# Substitutions in a minibinder against a prepilin peptidase domain

A tryptophan sits amid the largely hydrophobic helical surface of the target, a prepilin type IV endopeptidase peptidase domain-containing protein from Actinomycetota. A 64-residue minibinder lays two helices across this surface, while a short strand and its flanking loops reach a more polar region. All structures and effects on binding described here are computed predictions, not laboratory measurements.

Target sequence: MWLDLFIAVTCLWISYYDVKFHLIRNIDLLVLLTATSLQSIGNLKYALFSLGVYISVNIVARGNIGAGDIKLSFVIGFLMNSFSQVTNAILIAWIIGGLYSLVRRDQAIPFAPFMILGTYFVKIL

Starting binder: DEEDEDDEKRSYIPFGNPRVLKTIIKTMKLLLKMQFEANPSPSKLTKIVAILVKIFTKIAKIAQ

The predicted pose of the binder on its target:
């Protein structure tokens, strides 16, 4: 209960900071990582899969993805309980964030809110 | 100073870059294929996500 609330508050803070500054603080990532890994140390394989997907895209796309998003993808992977959940969270984030970006044609869209939103949908459904 | 750079990391994905967008669409399709092959009875959310990927692909094609 308390750990779940702490994780939620930390995610909202990361999202807020990213919207405001287009940056993700390393300390915020460390705090979230500690909380999520303590909650579910058995979910490392989902964290690695999420990280692997983002790294693979970054390599093929020639390093145009923000390092903060890549690190965040590893951390939120610990919140997943299956590869299906990881896949759906990634896809939802890319669909929503990507559509927003393509429609608005904005150059610097903070992506952490979309990653967290994707995770939220997967966890409630 | 460069130490400030190490404390914070950039957050964005440049969907306007054709290489990035193409890579993302290919990855979306691959991930869905793997998911449906691994689970012949996909969840309701997985089916919705598959539909949304089709819509995203169509919109991305128009935006190019």
């Amino acid at each position: 209960m308390w750990l779940d609330l702490f994780i939620a508050v930390t995610c909202l803070w990361i999202s807020y900071y990213d919207v405001k500054f287009h940056l993700i603080r390393n300390i915020d990532l460390l705090v979230l990582l500690t909380a999520t890994s303590l909650q579910s140390i058995g979910n490392l394989k989902y964290a690695l899969f999420s990280l692997g997907v983002y790294i693979s895209v970054n390599i093929v796309a020639r390093g145009n993805i923000g390092a903060g998003d890549i690190k965040l993808s590893f951390v939120i992977g610990f919140l997943m309980n299956s590869f299906s959940q990881v896949t759906n969270a990634i896809l939802i984030a890319w669909i929503i964030g990507g559509l927003y970006s393509l429609v608005r044609r904005d150059q610097a869209i903070p992506f952490a809110p979309f990653m967290i939103l994707g995770t939220y949908f997967v966890k409630i459904l | 100073d460069e130490e400030d750079e190490d404390d914070e990391k950039r957050s964005y994905i440049p969907f306007g870059n054709p290489r990035v967008l193409k890579t993302i669409i290919k990855t979306m399709k691959l991930l869905l294929k793997m998911q449906f092959e691994a689970n012949p009875s996909p969840s309701k959310l997985t089916k919705i996500v598959a539909i949304l990927v089709k819509i995203f692909t169509k919109i991305a094609k128009i935006a190019q």

Each step substitutes binder residues in the baseline, the best design so far.

## 1. S11M and N17S

Binder Ser11 hydrogen-bonds to target Asp18 and Asp69 and the backbones of His22, Phe111 and Ala112, while binder Asn17 grazes target Asn64. The pair ranks worse and is dropped. Met11 rests on target His22, Leu23, Ile24 and Gly68 without those bonds, and Ser17 has no lasting contact. Losing the serine's polar network is the likely cost, though neither substitution is tested alone.

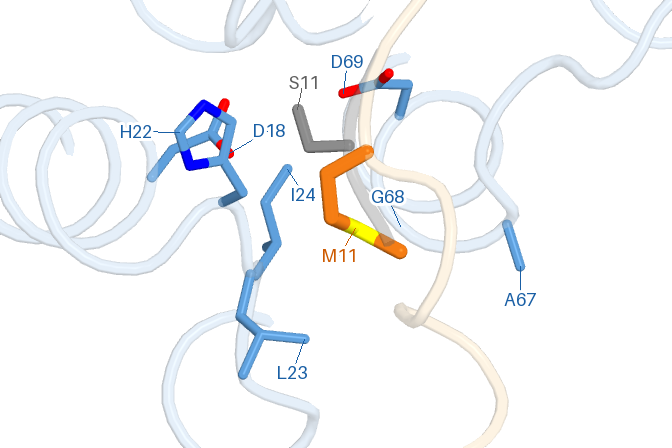
S11M, with the old side chain gray, the new one orange and target residues, including Asp18, His22 and Asp69, blue. Dashes in these pictures mark polar contacts in a single prediction; a bond that most other predictions lack is treated as absent in the text.

## 2. E8M and Y12F

Glu8, in the binder's strand, hydrogen-bonds to target Tyr17 and lies against Leu23 and Arg25. Binder Tyr12 bonds through its backbone to target Gly66 and Asp69. The ranking holds level, so the baseline stays. Met8 loses the Tyr17 bond, while Phe12 keeps both backbone bonds, which need no hydroxyl.

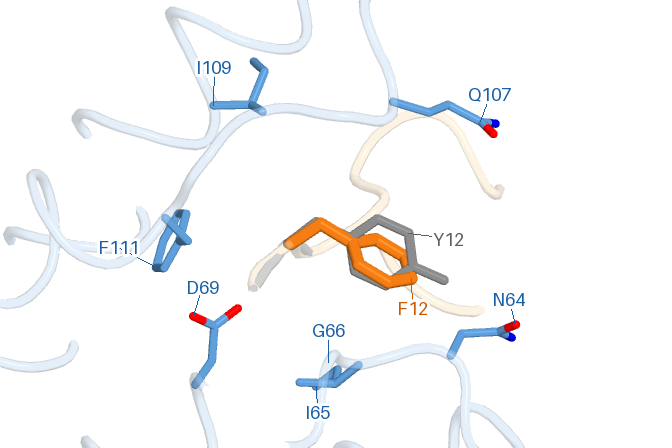
Y12F beside target Gly66, Asp69 and Phe111.

## 3. T23I and L32I

In the binder's first helix, Thr23 touches target Val57 and Val60, and Leu32 meets target Leu91. The variant ranks about the same and is not kept. Both isoleucines retain these partners, and Ile23 adds target Ala61 as binder Arg19 and Val20 lose it, suggesting that packing is merely redistributed.

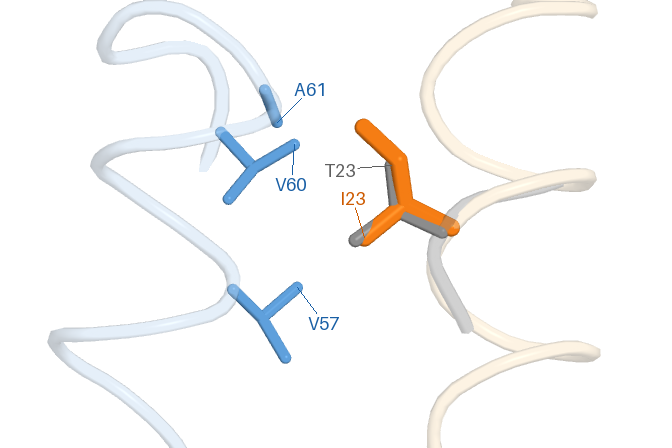
T23I with target Val57, Val60 and Ala61.

## 4. E8D and R10A

Binder Glu8 contacts target Tyr17, Leu23 and Arg25, and binder Arg10 pairs with the backbone of target Gly68. Neither gain nor loss results, and the baseline stands. Asp8 switches to a hydrogen bond with target Asn26 and a salt bridge with Lys71, while Ala10 preserves the pairing. Binder Asp6 and Asp7 lose their bonds to Asn26, possibly offsetting the new ones.

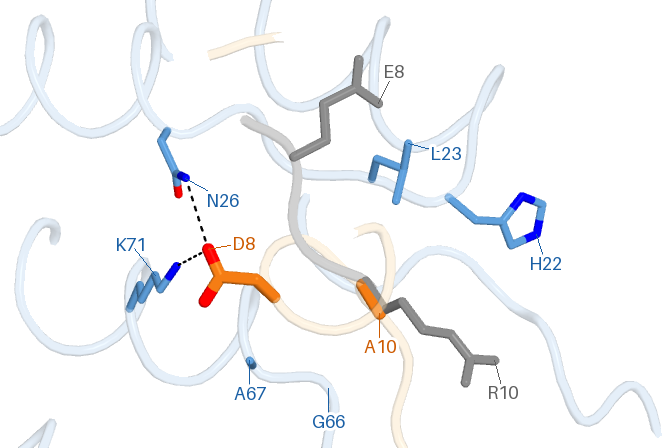
E8D and R10A near target Asn26, Ala67 and Lys71, with the old binder laid onto the new pose.

## 5. S43D

Ser43, in a binder loop, only brushes target Asn88. The design ranks alongside the baseline and is set aside. Asp43 is just as peripheral, so its charge probably has little to act on.

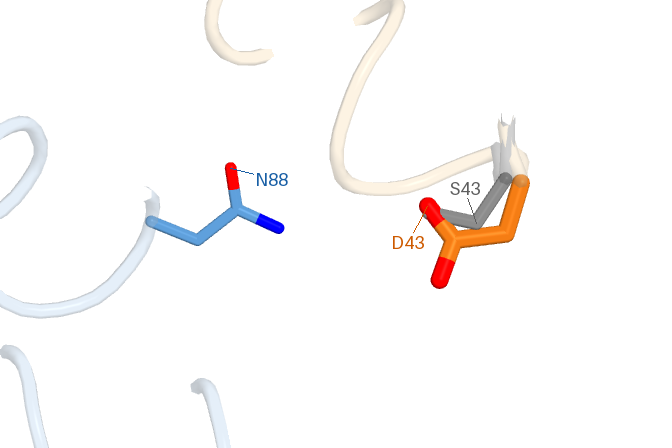
S43D beside target Asn88.

## 6. L32V

Binder Leu32 leans on target Leu91. Shortening it leaves the ranking much as it was, and leucine stays. Val32 scarcely reaches Leu91, but binder Leu31 and Val53 now touch that residue and may compensate.

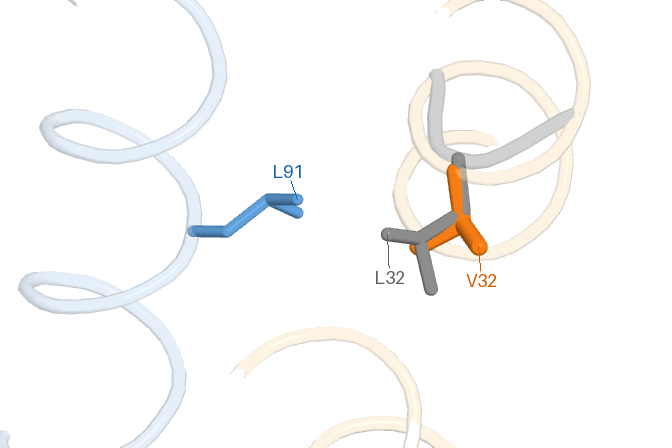
L32V beside target Leu91.

## 7. D7P

Asp7, just before the binder's strand, shares a backbone hydrogen bond with target Asn26. The result is effectively a tie, and the baseline remains. Proline, which has no amide hydrogen, loses this bond. Binder Glu8 trades target Tyr17 for a salt bridge with Lys71, perhaps balancing the loss.

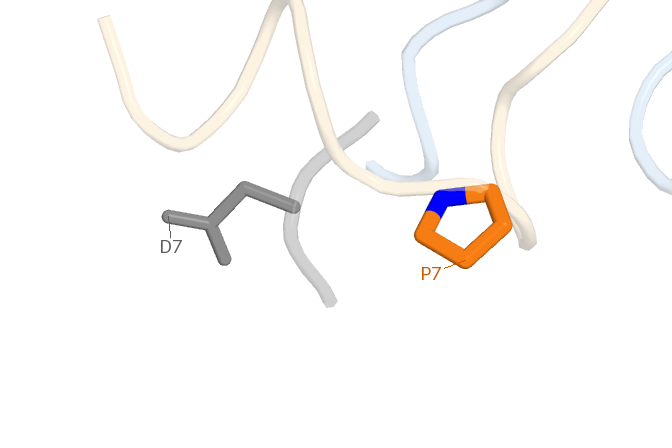
D7P, with the old binder superimposed on the new pose.

## 8. K9E and P14D

Binder Lys9 pairs with the backbone of target Ile24 and sits close to the like charge of target Lys71. Binder Pro14 touches target Asn64. This design ranks better and becomes the baseline. Glu9 keeps the pairing and forms a salt bridge with Lys71, while Asp14 contacts target Gln107 and Ala108. Turning repulsion into attraction is a plausible explanation, but the two substitutions are not tested separately.

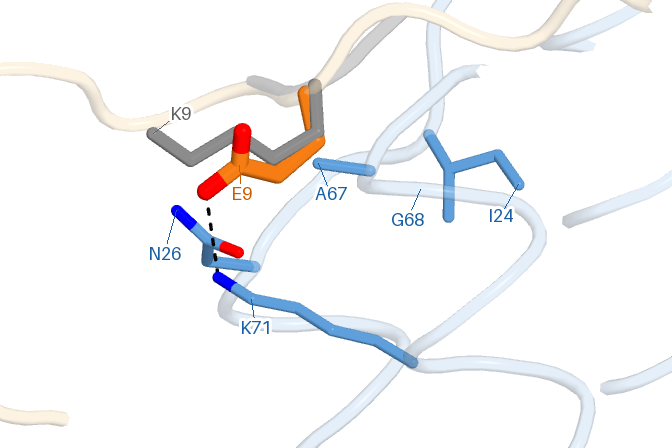
K9E with target Ile24, Ala67, Gly68 and Lys71.

## 9. V49I

Val49, in the binder's second helix, lies against target Leu91 and Ile92. The substitution ranks about equally and is not adopted. Ile49 keeps both partners and also reaches target Asn88, a polar residue that probably offers an extra methyl group little.

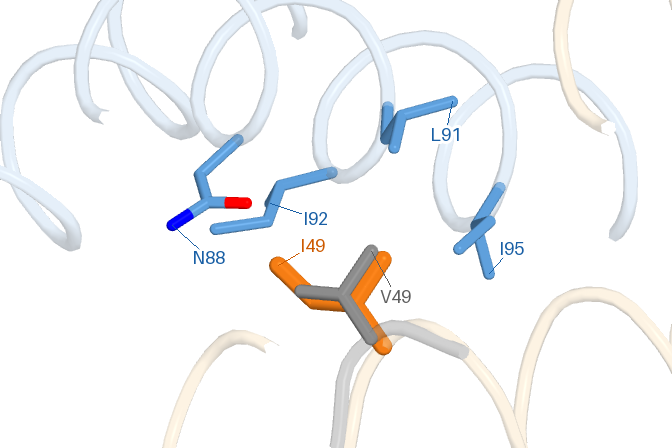
V49I among target Asn88, Leu91, Ile92 and Ile95.

## 10. V20I and L32P

In the binder's first helix, Val20 touches target Asn64 and Leu32 touches target Leu91. Together the substitutions rank worse and are discarded. Ile20 adds target Ala61 and Pro32 still meets Leu91, but binder Phe15 and Leu21 lose target Leu102. Since position 32 tolerates isoleucine and valine, helix distortion by proline is the likelier cause, although V20I cannot be excluded.

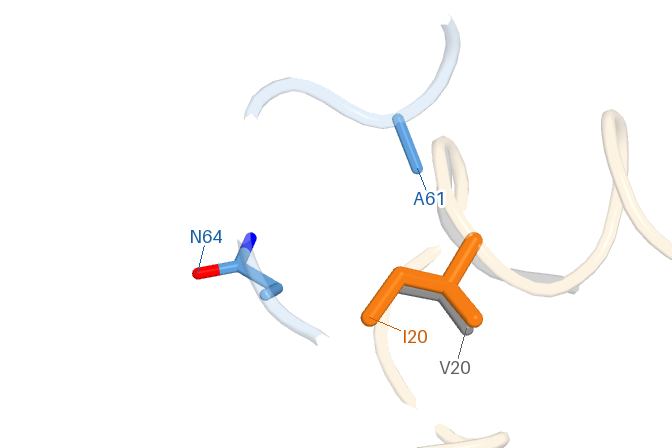
V20I with target Ala61 and Asn64.

## 11. E8R and I13L

Binder Glu8 hydrogen-bonds to target Tyr17, and binder Ile13 nestles against target Ile65 and Phe111. The ranking hardly moves, leaving the baseline in place. Arg8 reproduces the glutamate's contacts despite its opposite charge, and Leu13 keeps Phe111 but not Ile65. Charge at position 8 appears to matter little.

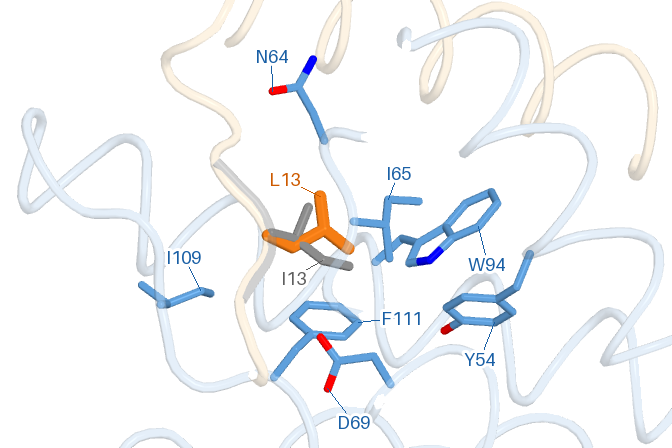
I13L near target Ile65, Ile109 and Phe111.

## 12. E8P and R10G

In the binder's strand, Glu8 contacts target Tyr17, Leu23 and Arg25, and Arg10 pairs with the backbone of target Ala67 and Gly68. A worse ranking follows, and neither substitution is kept. Pro8 retains only Leu23, while Gly10 preserves the pairing. Both positions accept other residues, so the cost may lie in strand stability, which proline and glycine each tend to reduce.

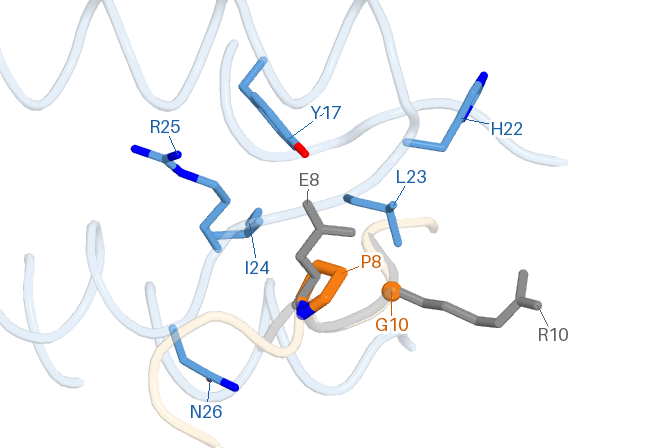
E8P and R10G with target Tyr17, Leu23 and Arg25.

## 13. R10K and S43A

Binder Arg10 engages target Ala67 and Gly68 through its backbone, and binder Ser43 skims target Asn88. The pair ranks on a par with the baseline and is not retained. Lys10 makes the same bonds and Ala43 has no persistent contact, suggesting that neither original side chain contributes much.

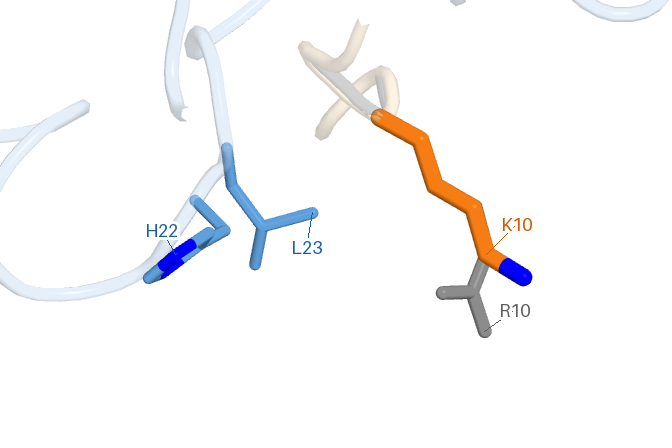
R10K near target His22 and Leu23.

## 14. E8W

Binder Glu8 lies across target Tyr17, Leu23 and Arg25. With tryptophan the ranking is essentially unchanged, and glutamate stays. Trp8 touches only Leu23, again implying that the Tyr17 bond is dispensable.

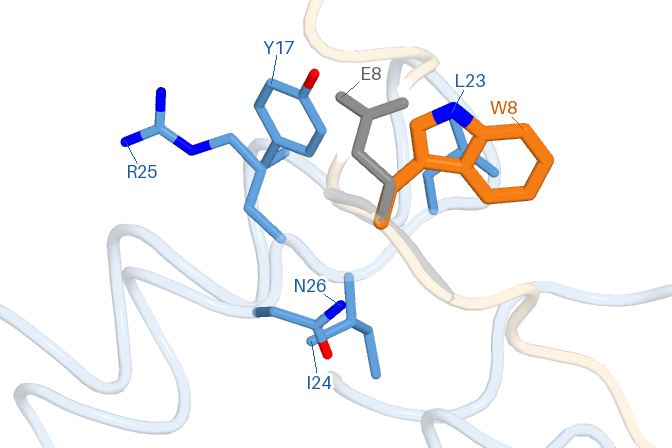
E8W with target Tyr17, Leu23 and Arg25.

## 15. L45Y

Leu45, in the binder's second helix, fits against target Asn88, Val122 and Leu125. The variant ranks worse, so leucine remains. Tyr45 keeps only Leu125, probably because its larger, flat ring fits poorly where the branched side chain sat.

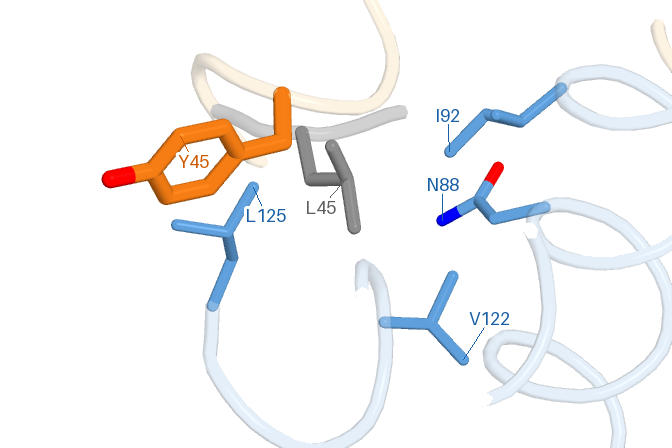
L45Y near target Asn88, Val122 and Leu125.

## 16. E2P

Glu2, in the binder's N-terminal loop, has no stable contact with the target. The substitution ranks better and is carried forward. Pro2 has none either, so the contacts do not explain the gain.

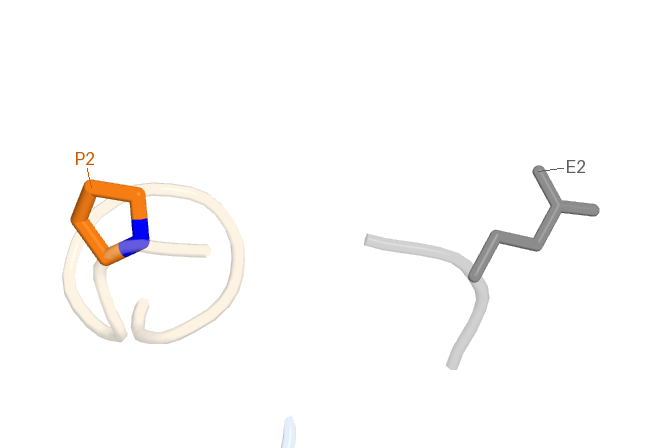
E2P, with the old binder overlaid on the new pose.

## The resulting design

The best design carries E2P, K9E and P14D. It ranks far better than the starting binder, and its interface is predicted with confidence.

Final binder: DPEDEDDEERSYIDFGNPRVLKTIIKTMKLLLKMQFEANPSPSKLTKIVAILVKIFTKIAKIAQ

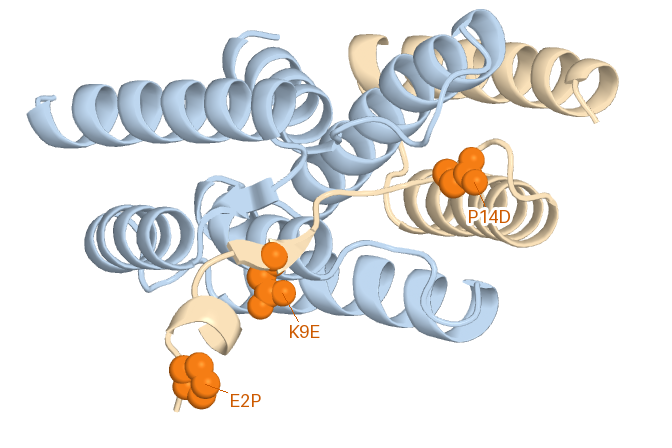
The whole final complex, with the target pale blue, the binder pale orange and side chains that differ from the start as orange spheres.

## What this target wants from a binder

In the polar region, the predictions favor a strand and loops that pair with the target's backbone, and a small hydrogen-bonding serine at binder position 11 facing target Asp18 and Asp69. They also favor binder Glu9 opposite target Lys71, together with binder Asp14. Bridging to Lys71 from position 8 brings no net gain. Binder Pro2 helps for reasons that remain unclear.

On the helical surface, the modelled interface relies on hydrophobic binder residues: Ile24 and Met28 on target Trp94, Phe15 and Phe56 around target Gly98 and Leu102, and leucine rather than tyrosine at position 45. Of these, only position 45 is varied.

Binder positions 8, 10 and 43 tolerate several side chains, and positions 32 and 49 accept similar aliphatic ones. The predictions disfavor the variants with methionine at 11, proline within the first helix, or proline and glycine in the strand, though each of these lessons comes from paired substitutions.